A surface that mixes hydrophobic side chains with polar and charged groups poses a chemical problem: a binder must cover the greasy parts without stripping water from polar atoms that it cannot then satisfy. The site examined here, formed by strands, helices and loops of a pyridoxamine 5'-phosphate oxidase N-terminal domain-containing protein from Loigolactobacillus, was such a surface.

Target sequence: MSAKDKFDQIMQEATQVSIATLTVDGKAPDVRIVLFVYLPTTHQLLFMTGTNAPKVAQIAAHSAAAFTTQAVGNQNFARAKQAKVQKVTPTEAMKKAYSDKFPATAAYAAHSDFFTVDFDSVAVTADNQTETITF

The starting design was a helical minibinder of 66 residues: MTEEEAERRIREIMQRIIELIIEGDPANEEEIFELLREILEILREHPELRPKFLRDVQYLLILAQN

Predicted starting complex, target first:
């Protein structure tokens, strides 16, 4: 199984990612777990959050981010040391992808901000090996 | 409580949690956690419902995170 196949499997199975952002003044990291869906055609994560959450203001001030997924299967996970997070107006396809993965959240989506996470490379840990994929 | 009554109650509680999250008032945090605790108690008494609901409860907890 290629590193790309392992990555796709991890991103399909995982529901949670820890995403690090910068505080608004840019002086410190902040990190929390979000629920995400992976968009394979554009190689992006998609997540939503409440409009009053501190991470919304942080992302508006600084797009720099990093992430690591929850571990799935036999301790498989994916990690991006450098990523960019941006607020987006979600397309109908994005909203559907998110609500299909997280049906209990559908009522919350109308009151939430949506974000994409872009990354040029990711480290995939699977089968006690780590491989880097570039996109 | 019957399994049917337990499922209905869990769904009612989940809807209330979603409403509190949408309001976004920090004062709601204690009520949200009390409601989550109630769902978990019902799932303790009705373990057959855990596969249906436990994941969704975890998702709501994460969505409430700042």
């Amino acid at each position: 199984m290629s590193a790309k196949d392992k990555f796709d499997q991890i991103m399909q199975e995982a529901t949670q990612v820890s995403i690090a952002t910068l505080t608004v003044d840019g002086k410190a990291p902040d990190v929390r777990i979000v629920l995400f869906v992976y968009l394979p055609t554009t190689h992006q994560l998609l997540f939503m959050t409440g409009t009053n959450a501190p991470k919304v203001a942080q992302i508006a001030a600084h797009s720099a981010a990093a992430f690591t997924t929850q571990a799935v299967g036999n301790q498989n996970f994916a990690r991006a040391k450098q990523a960019k997070v941006q607020k987006v107006t979600p397309t109908e396809a994005m909203k559907k992808a998110y609500s299909d993965k997280f049906p209990a959240t559908a009522a919350y989506a109308a009151h939430s901000d949506f974000f994409t996470v872009d990354f040029d490379s990711v480290a995939v840990t699977a089968d006690n090996q780590t491989e880097t994929i570039t996109f | 409580m019957t399994e049917e009554e337990a499922e209905r109650r869990i769904r009612e509680i989940m809807q209330r949690i979603i409403e509190l999250i949408i309001e976004g008032d920090p004062a709601n945090e204690e009520e949200i956690f009390e409601l989550l605790r109630e769902i978990l108690e019902i799932l303790r008494e009705h373990p057959e419902l855990r596969p249906k609901f436990l994941r969704d409860v975890q998702y709501l907890l994460i969505l409430a995170q700042n």

All structures and binding changes described here were predicted by computation, and none was measured. Each trial made a replacement in the best design so far, called the reference, and was judged against it.

## Trial 1: Met14→Gln

Met14→Gln left predicted binding unchanged relative to the reference. Met14, in the binder's first helix, had only grazed target Ala104, and glutamine made no lasting contact. There was apparently little hydrophobic contact to lose, and methionine was retained.

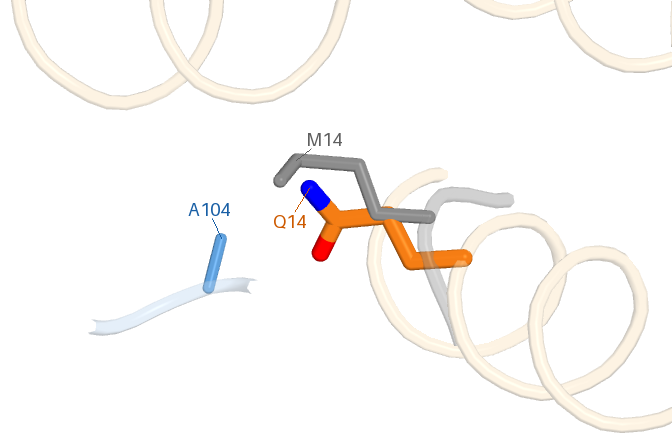
Met14→Gln near target Ala104, with the old side chain in gray, the new one in orange and the target residue in blue. In every panel, a dashed line is a polar contact in that particular model; the description keeps to bonds found in a majority of the models.

## Trial 2: Ile22→Val

Incorporating Ile22→Val was predicted to leave affinity about the same. Ile22, also in the first helix, had rested against target Tyr108 and His111. Valine keeps the branched shape with one carbon fewer, but this variant could not be placed reliably on the target, so its contacts offered no explanation. Isoleucine stayed.

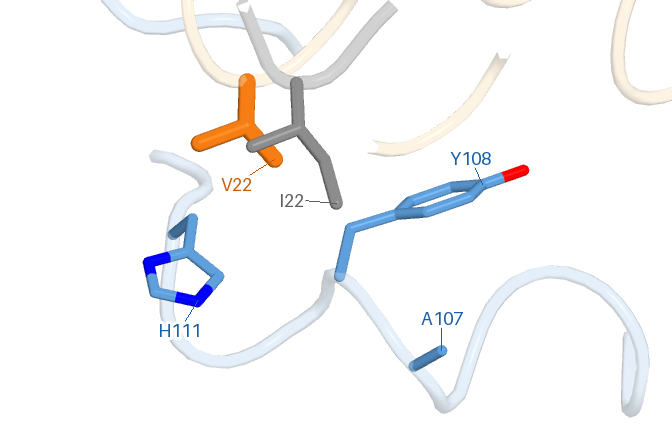
Ile22→Val beside target Ala107, Tyr108 and His111.

## Trial 3: Ile62→His

Against the reference, the Ile62→His variant was predicted to be the weaker binder. Ile62, in the binder's third helix, had lain across target strand residues Gln16, Ile33, Val34 and Leu35. A polar ring may suit this largely aliphatic patch poorly, although no dependable model of the complex was obtained to support the idea. The replacement was dropped.

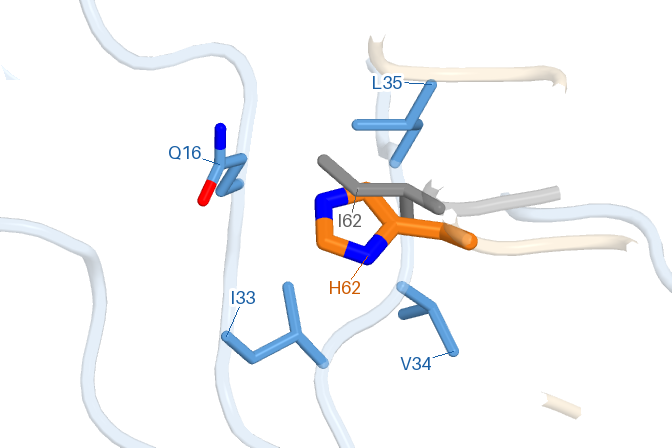
Ile62→His with target Gln16, Ile33, Val34 and Leu35.

## Trial 4: Tyr59→Asp

Checked by computation, Tyr59→Asp looked like a large gain in binding, and the variant became the reference. Aspartate, in the third helix, touched target Leu35 and Phe102 just as tyrosine had. Around it the interface shifted: binder Leu60 met target Ala104, binder Leu63 left target Leu35, and binder Gln65 lost its hydrogen bonds to target Lys55 and the backbone of target Ile33.

These contacts alone did not explain so large a gain. Removing a bulky ring may have let the helix settle differently, and a negative charge may have suited the nearby target Lys101, though no salt bridge was identified.

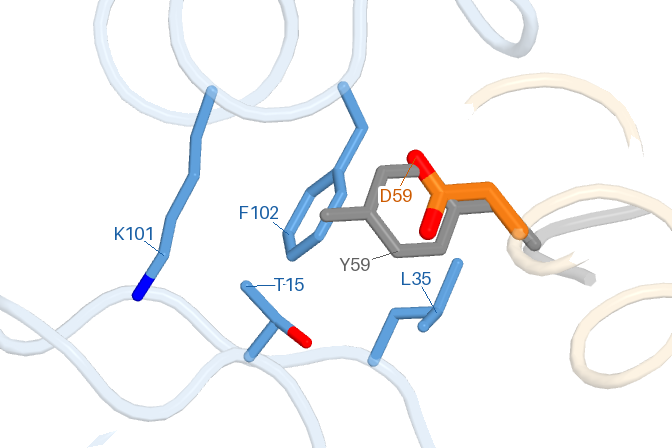
Tyr59→Asp among target Thr15, Leu35, Lys101 and Phe102.

## Trial 5: Ile62→Trp

The Ile62→Trp variant was predicted to associate with the target far less readily than the reference. Isoleucine had still covered target Gln16 and Ile33 through Leu35, whereas the tryptophan variant had no trustworthy bound arrangement. The large indole plausibly did not fit between the binder's helix and the target's strands, and it was not kept.

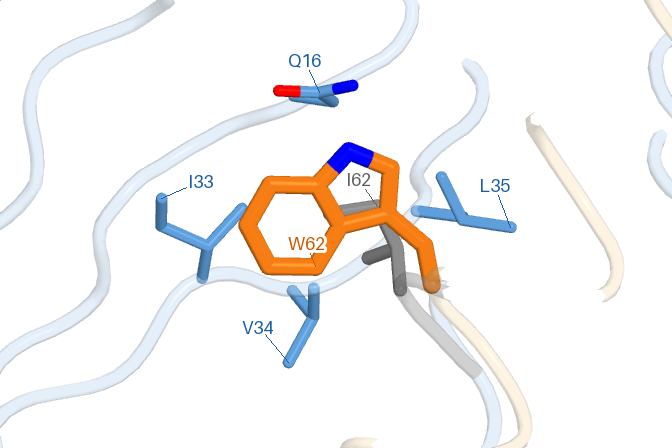
Ile62→Trp with target Gln16, Ile33, Val34 and Leu35.

## Trial 6: Leu60→Phe

Next came Leu60→Phe, which worsened predicted binding. Either side chain at this third-helix position touched target Ala104, and binder Leu63 regained contact with target Leu35. The ring thus added bulk without finding a new partner, and may have nudged the helix out of a better position. Leucine remained.

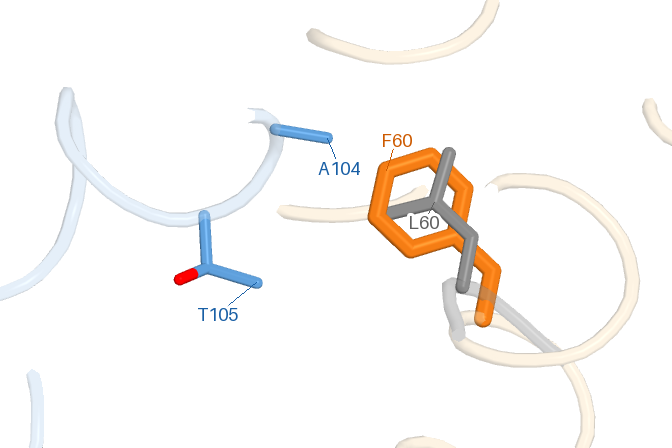
Leu60→Phe next to target Ala104 and Thr105.

## Trial 7: Asp59→His

With Asp59→His, computed binding weakened relative to the reference. Histidine met the same target residues, Leu35 and Phe102, so a change of partners was not the cause. Aspartate, which was retained, had now outperformed both tyrosine and histidine. This suggested a preference for small size, negative charge or both, which these variants could not separate.

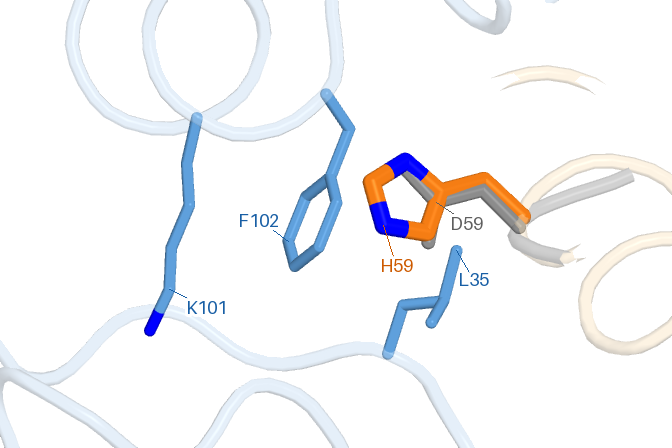
Asp59→His with target Leu35, Lys101 and Phe102.

## Trial 8: Ile22→Leu

Introducing Ile22→Leu was predicted to reduce affinity. Leucine kept the contact with target Tyr108 but lost that with His111. Elsewhere, binder Ile18 reached target Tyr108, the backbone of binder Glu23 hydrogen-bonded to target Asn52, and binder Leu63 touched target Leu35, while binder Leu60 left target Ala104. Moving the side chain's branch point seemed to reseat the binder, and the new contacts evidently did not compensate. The reference stood.

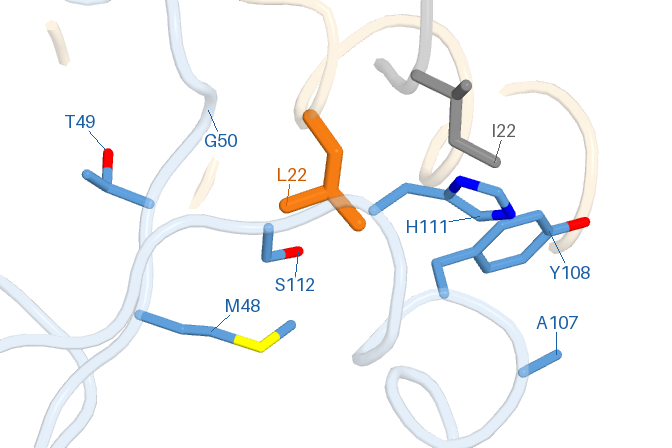
Ile22→Leu with nearby target residues, including Ala107, Tyr108, His111 and Ser112.

## Trial 9: Ile62→His with Asp59 present

Against the reference that now carried Asp59, the Ile62→His variant was predicted to be much the weaker binder. This time the complex could be modelled. Histidine hydrogen-bonded to target Gln16 and lay against Gln16 and Leu35, but gave up isoleucine's contacts with Ile33 and Val34. The hydrogen bond presumably did not repay the cost of setting a polar ring on an aliphatic surface, and isoleucine was again kept.

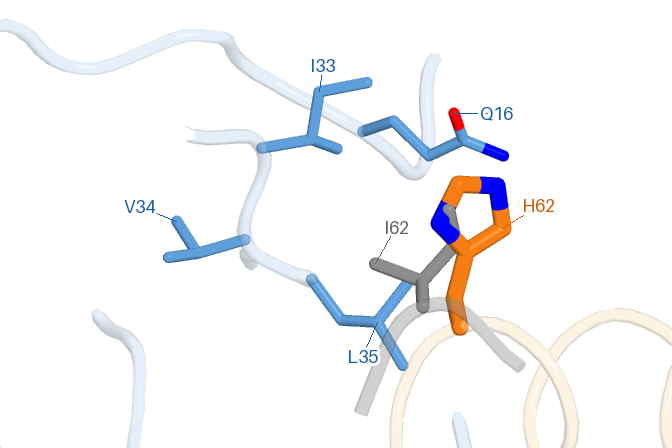
Ile62→His beside target Gln16, Ile33, Val34 and Leu35.

## Trial 10: Asp56→Glu

In the calculation, Asp56→Glu looked like a step down in binding. Both acids, in the third helix, touched target Ala104, so the contacts left the loss unexplained. Since the charge was conserved, glutamate's extra length and flexibility were possible causes. Aspartate stayed.

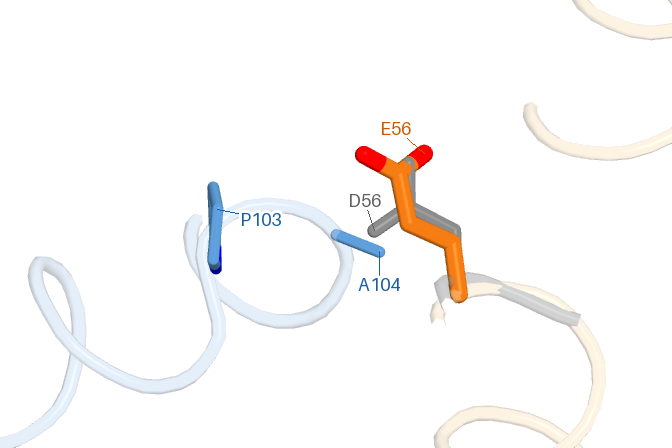
Asp56→Glu near target Pro103 and Ala104.

## Trial 11: Leu63→Phe

The Leu63→Phe variant was predicted to bind more readily than the reference, and took its place. From the third helix, leucine had touched target Thr105 and Tyr108; phenylalanine kept these and also reached the strand residues Met48 and Thr49. The ring appeared to fill space between the target's helix and strand that leucine had left open.

Other contacts adjusted as well. Binder Ile21 gained contact with target Ala107 and a backbone hydrogen bond to His111, and binder Leu60 met target Thr105. Binder Ile22 no longer leaned on target Tyr108 and His111, nor binder Ile62 on target Val34.

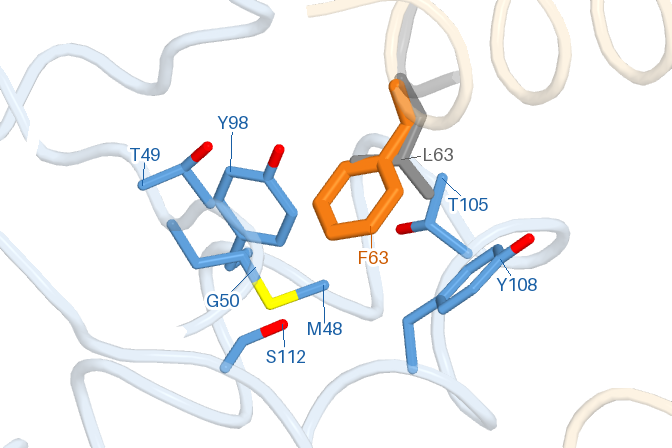
Leu63→Phe among target residues including Met48, Thr49, Thr105 and Tyr108.

## Trial 12: Arg50→Gln

The next replacement, Arg50→Gln, left predicted binding essentially alone. Neither side chain at this position in the binder's third helix engaged the target persistently, which was consistent with the charge being dispensable. With nothing gained, arginine was kept.

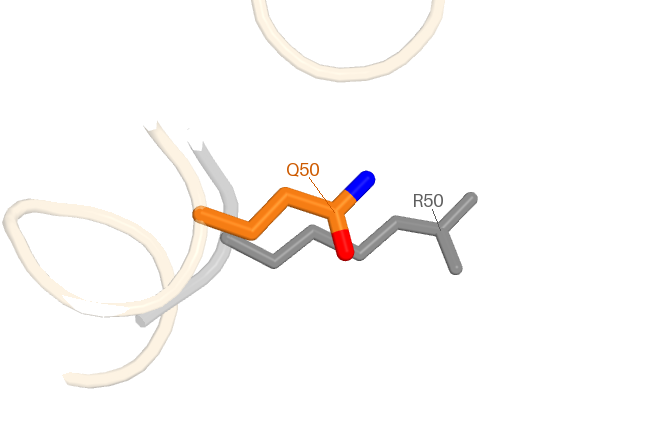
Arg50→Gln, with no target residue close enough to be drawn.

## Trial 13: Gln15→Arg

Gln15→Arg greatly weakened computed binding relative to the reference. Neither residue, in the binder's first helix, held a stable contact with the target. Nevertheless, binder Ile21 lost its contact with target Ala107 and its backbone hydrogen bond to His111, and binder Leu60 lost a contact with target Tyr108. The effect seemed indirect, perhaps a shift in docking caused by the added charge or length, but the contacts did not reveal its origin. Glutamine remained.

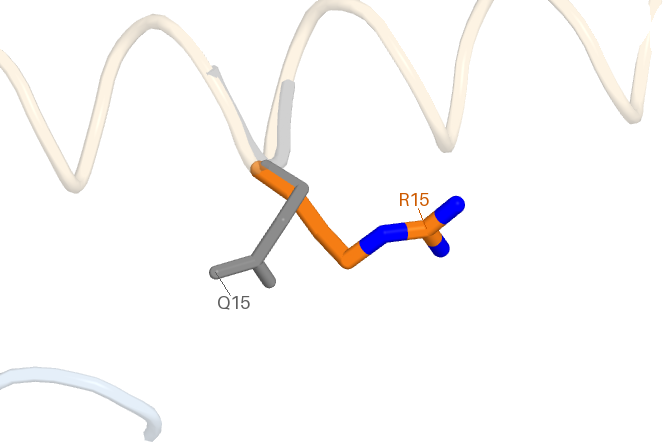
Gln15→Arg, with the old binder laid onto the new pose and no target residue close enough to be drawn.

## Trial 14: Ala64→Met

Incorporating Ala64→Met was predicted to raise affinity, and the variant became the reference. Alanine, near the end of the third helix, had scarcely reached target Tyr108, whereas methionine lay against it. A long, flexible thioether can conform to an aromatic ring, and it probably buried surface that a methyl group could not.

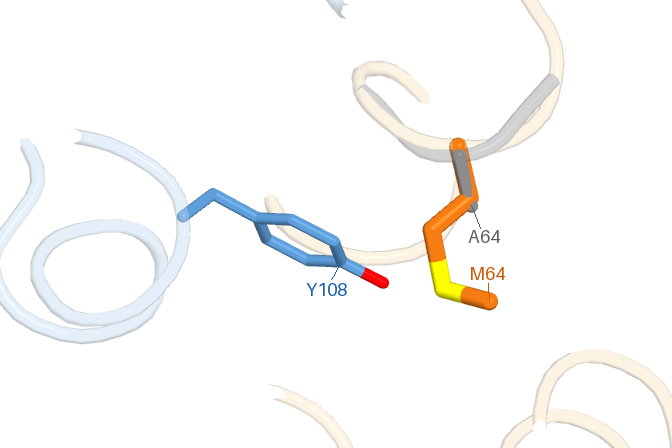
Ala64→Met beside target Tyr108.

## Trial 15: Ile62→Val

Compared with the reference, the Ile62→Val variant was predicted to be about as good a binder. Isoleucine by now touched target Gln16 and Leu35, and valine kept only Leu35. Set beside the histidine and tryptophan results, this suggested that a compact aliphatic group mattered more than reaching Gln16. Isoleucine was carried forward.

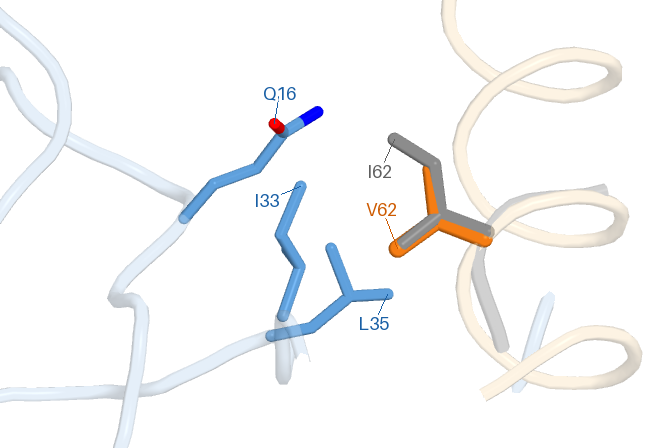
Ile62→Val with target Gln16, Ile33 and Leu35.

## Trial 16: Phe63→Tyr

When modelled, Phe63→Tyr looked like an even trade for binding. Tyrosine preserved the ring's contacts with target Met48, Thr49 and Tyr108, and added hydrogen bonds to target Ser112 and the backbone of target Gly50. A hydroxyl must shed water to form such bonds, and here cost and gain may have cancelled. Phenylalanine stayed.

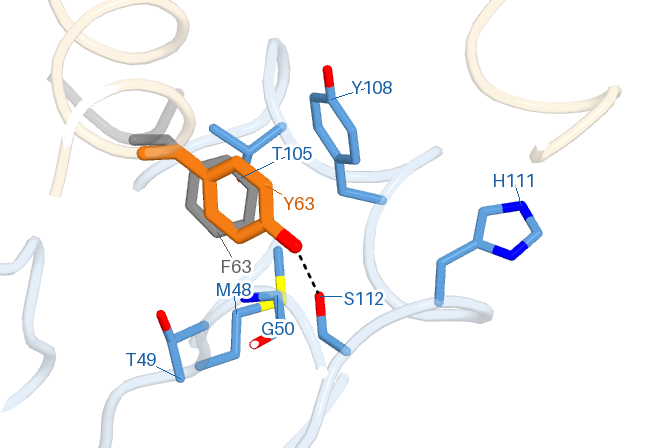
Phe63→Tyr among target residues including Met48, Thr49, Gly50, Tyr108 and Ser112.

## Trial 17: Phe63→Lys

The Phe63→Lys variant was predicted to associate far less readily than the reference. Lysine still touched target Met48 and Tyr108 and hydrogen-bonded to Ser112, but lost the contact with Thr49. Binder Asn66 also gained hydrogen bonds, to the backbone of target Ile33 and from its own backbone to target Thr49. These probably could not offset losing the ring and partly burying a charge, and the replacement was discarded.

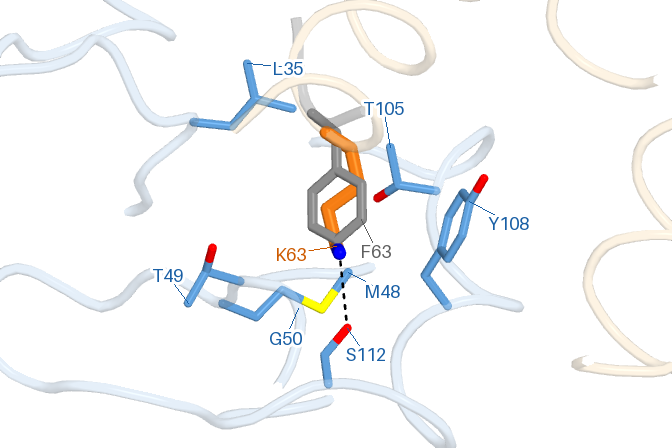
Phe63→Lys among target residues including Met48, Thr49, Tyr108 and Ser112.

## The resulting design

The best design carried Tyr59→Asp + Leu63→Phe + Ala64→Met. It was predicted to bind far better than the starting design, and its interface was modelled with confidence.

Final sequence: MTEEEAERRIREIMQRIIELIIEGDPANEEEIFELLREILEILREHPELRPKFLRDVQDLLIFMQN

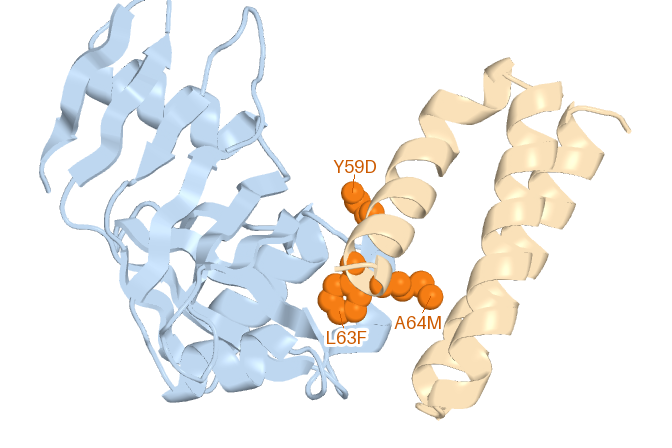
The whole final complex, with the target in pale blue, the binder in pale orange and the side chains that differ from the start as orange spheres.

The predictions favored an interface carried mainly by the binder's third helix, with Leu60, Phe63 and Met64 joining Ile21 of the first helix around target Tyr108. Binder position 63 did best with an aromatic ring, phenylalanine or tyrosine, reaching target Met48 and Thr49, and position 64 with methionine's longer hydrophobic chain. Beside target Leu35, the preferred binder residues were a compact isoleucine or valine at 62 and a small, acidic aspartate at 59. Facing target Ala104, aspartate was favored at 56 and leucine at 60, while position 22 accepted isoleucine or, less certainly, valine. Hydrogen bonds completed the modelled interface, joining binder Arg55 to the backbone of target Lys101, the backbones of binder Ile21 and Ile22 to target His111, and the backbone of binder Asn66 to target Lys55.

The predictions disfavored rings at binder positions 59, 60 and 62, lysine at 63, glutamate at 56, leucine at 22 and arginine at 15. Overall, they favored added hydrophobic bulk where it reached new target surface, and gave no reason to trade such packing for hydrogen bonds.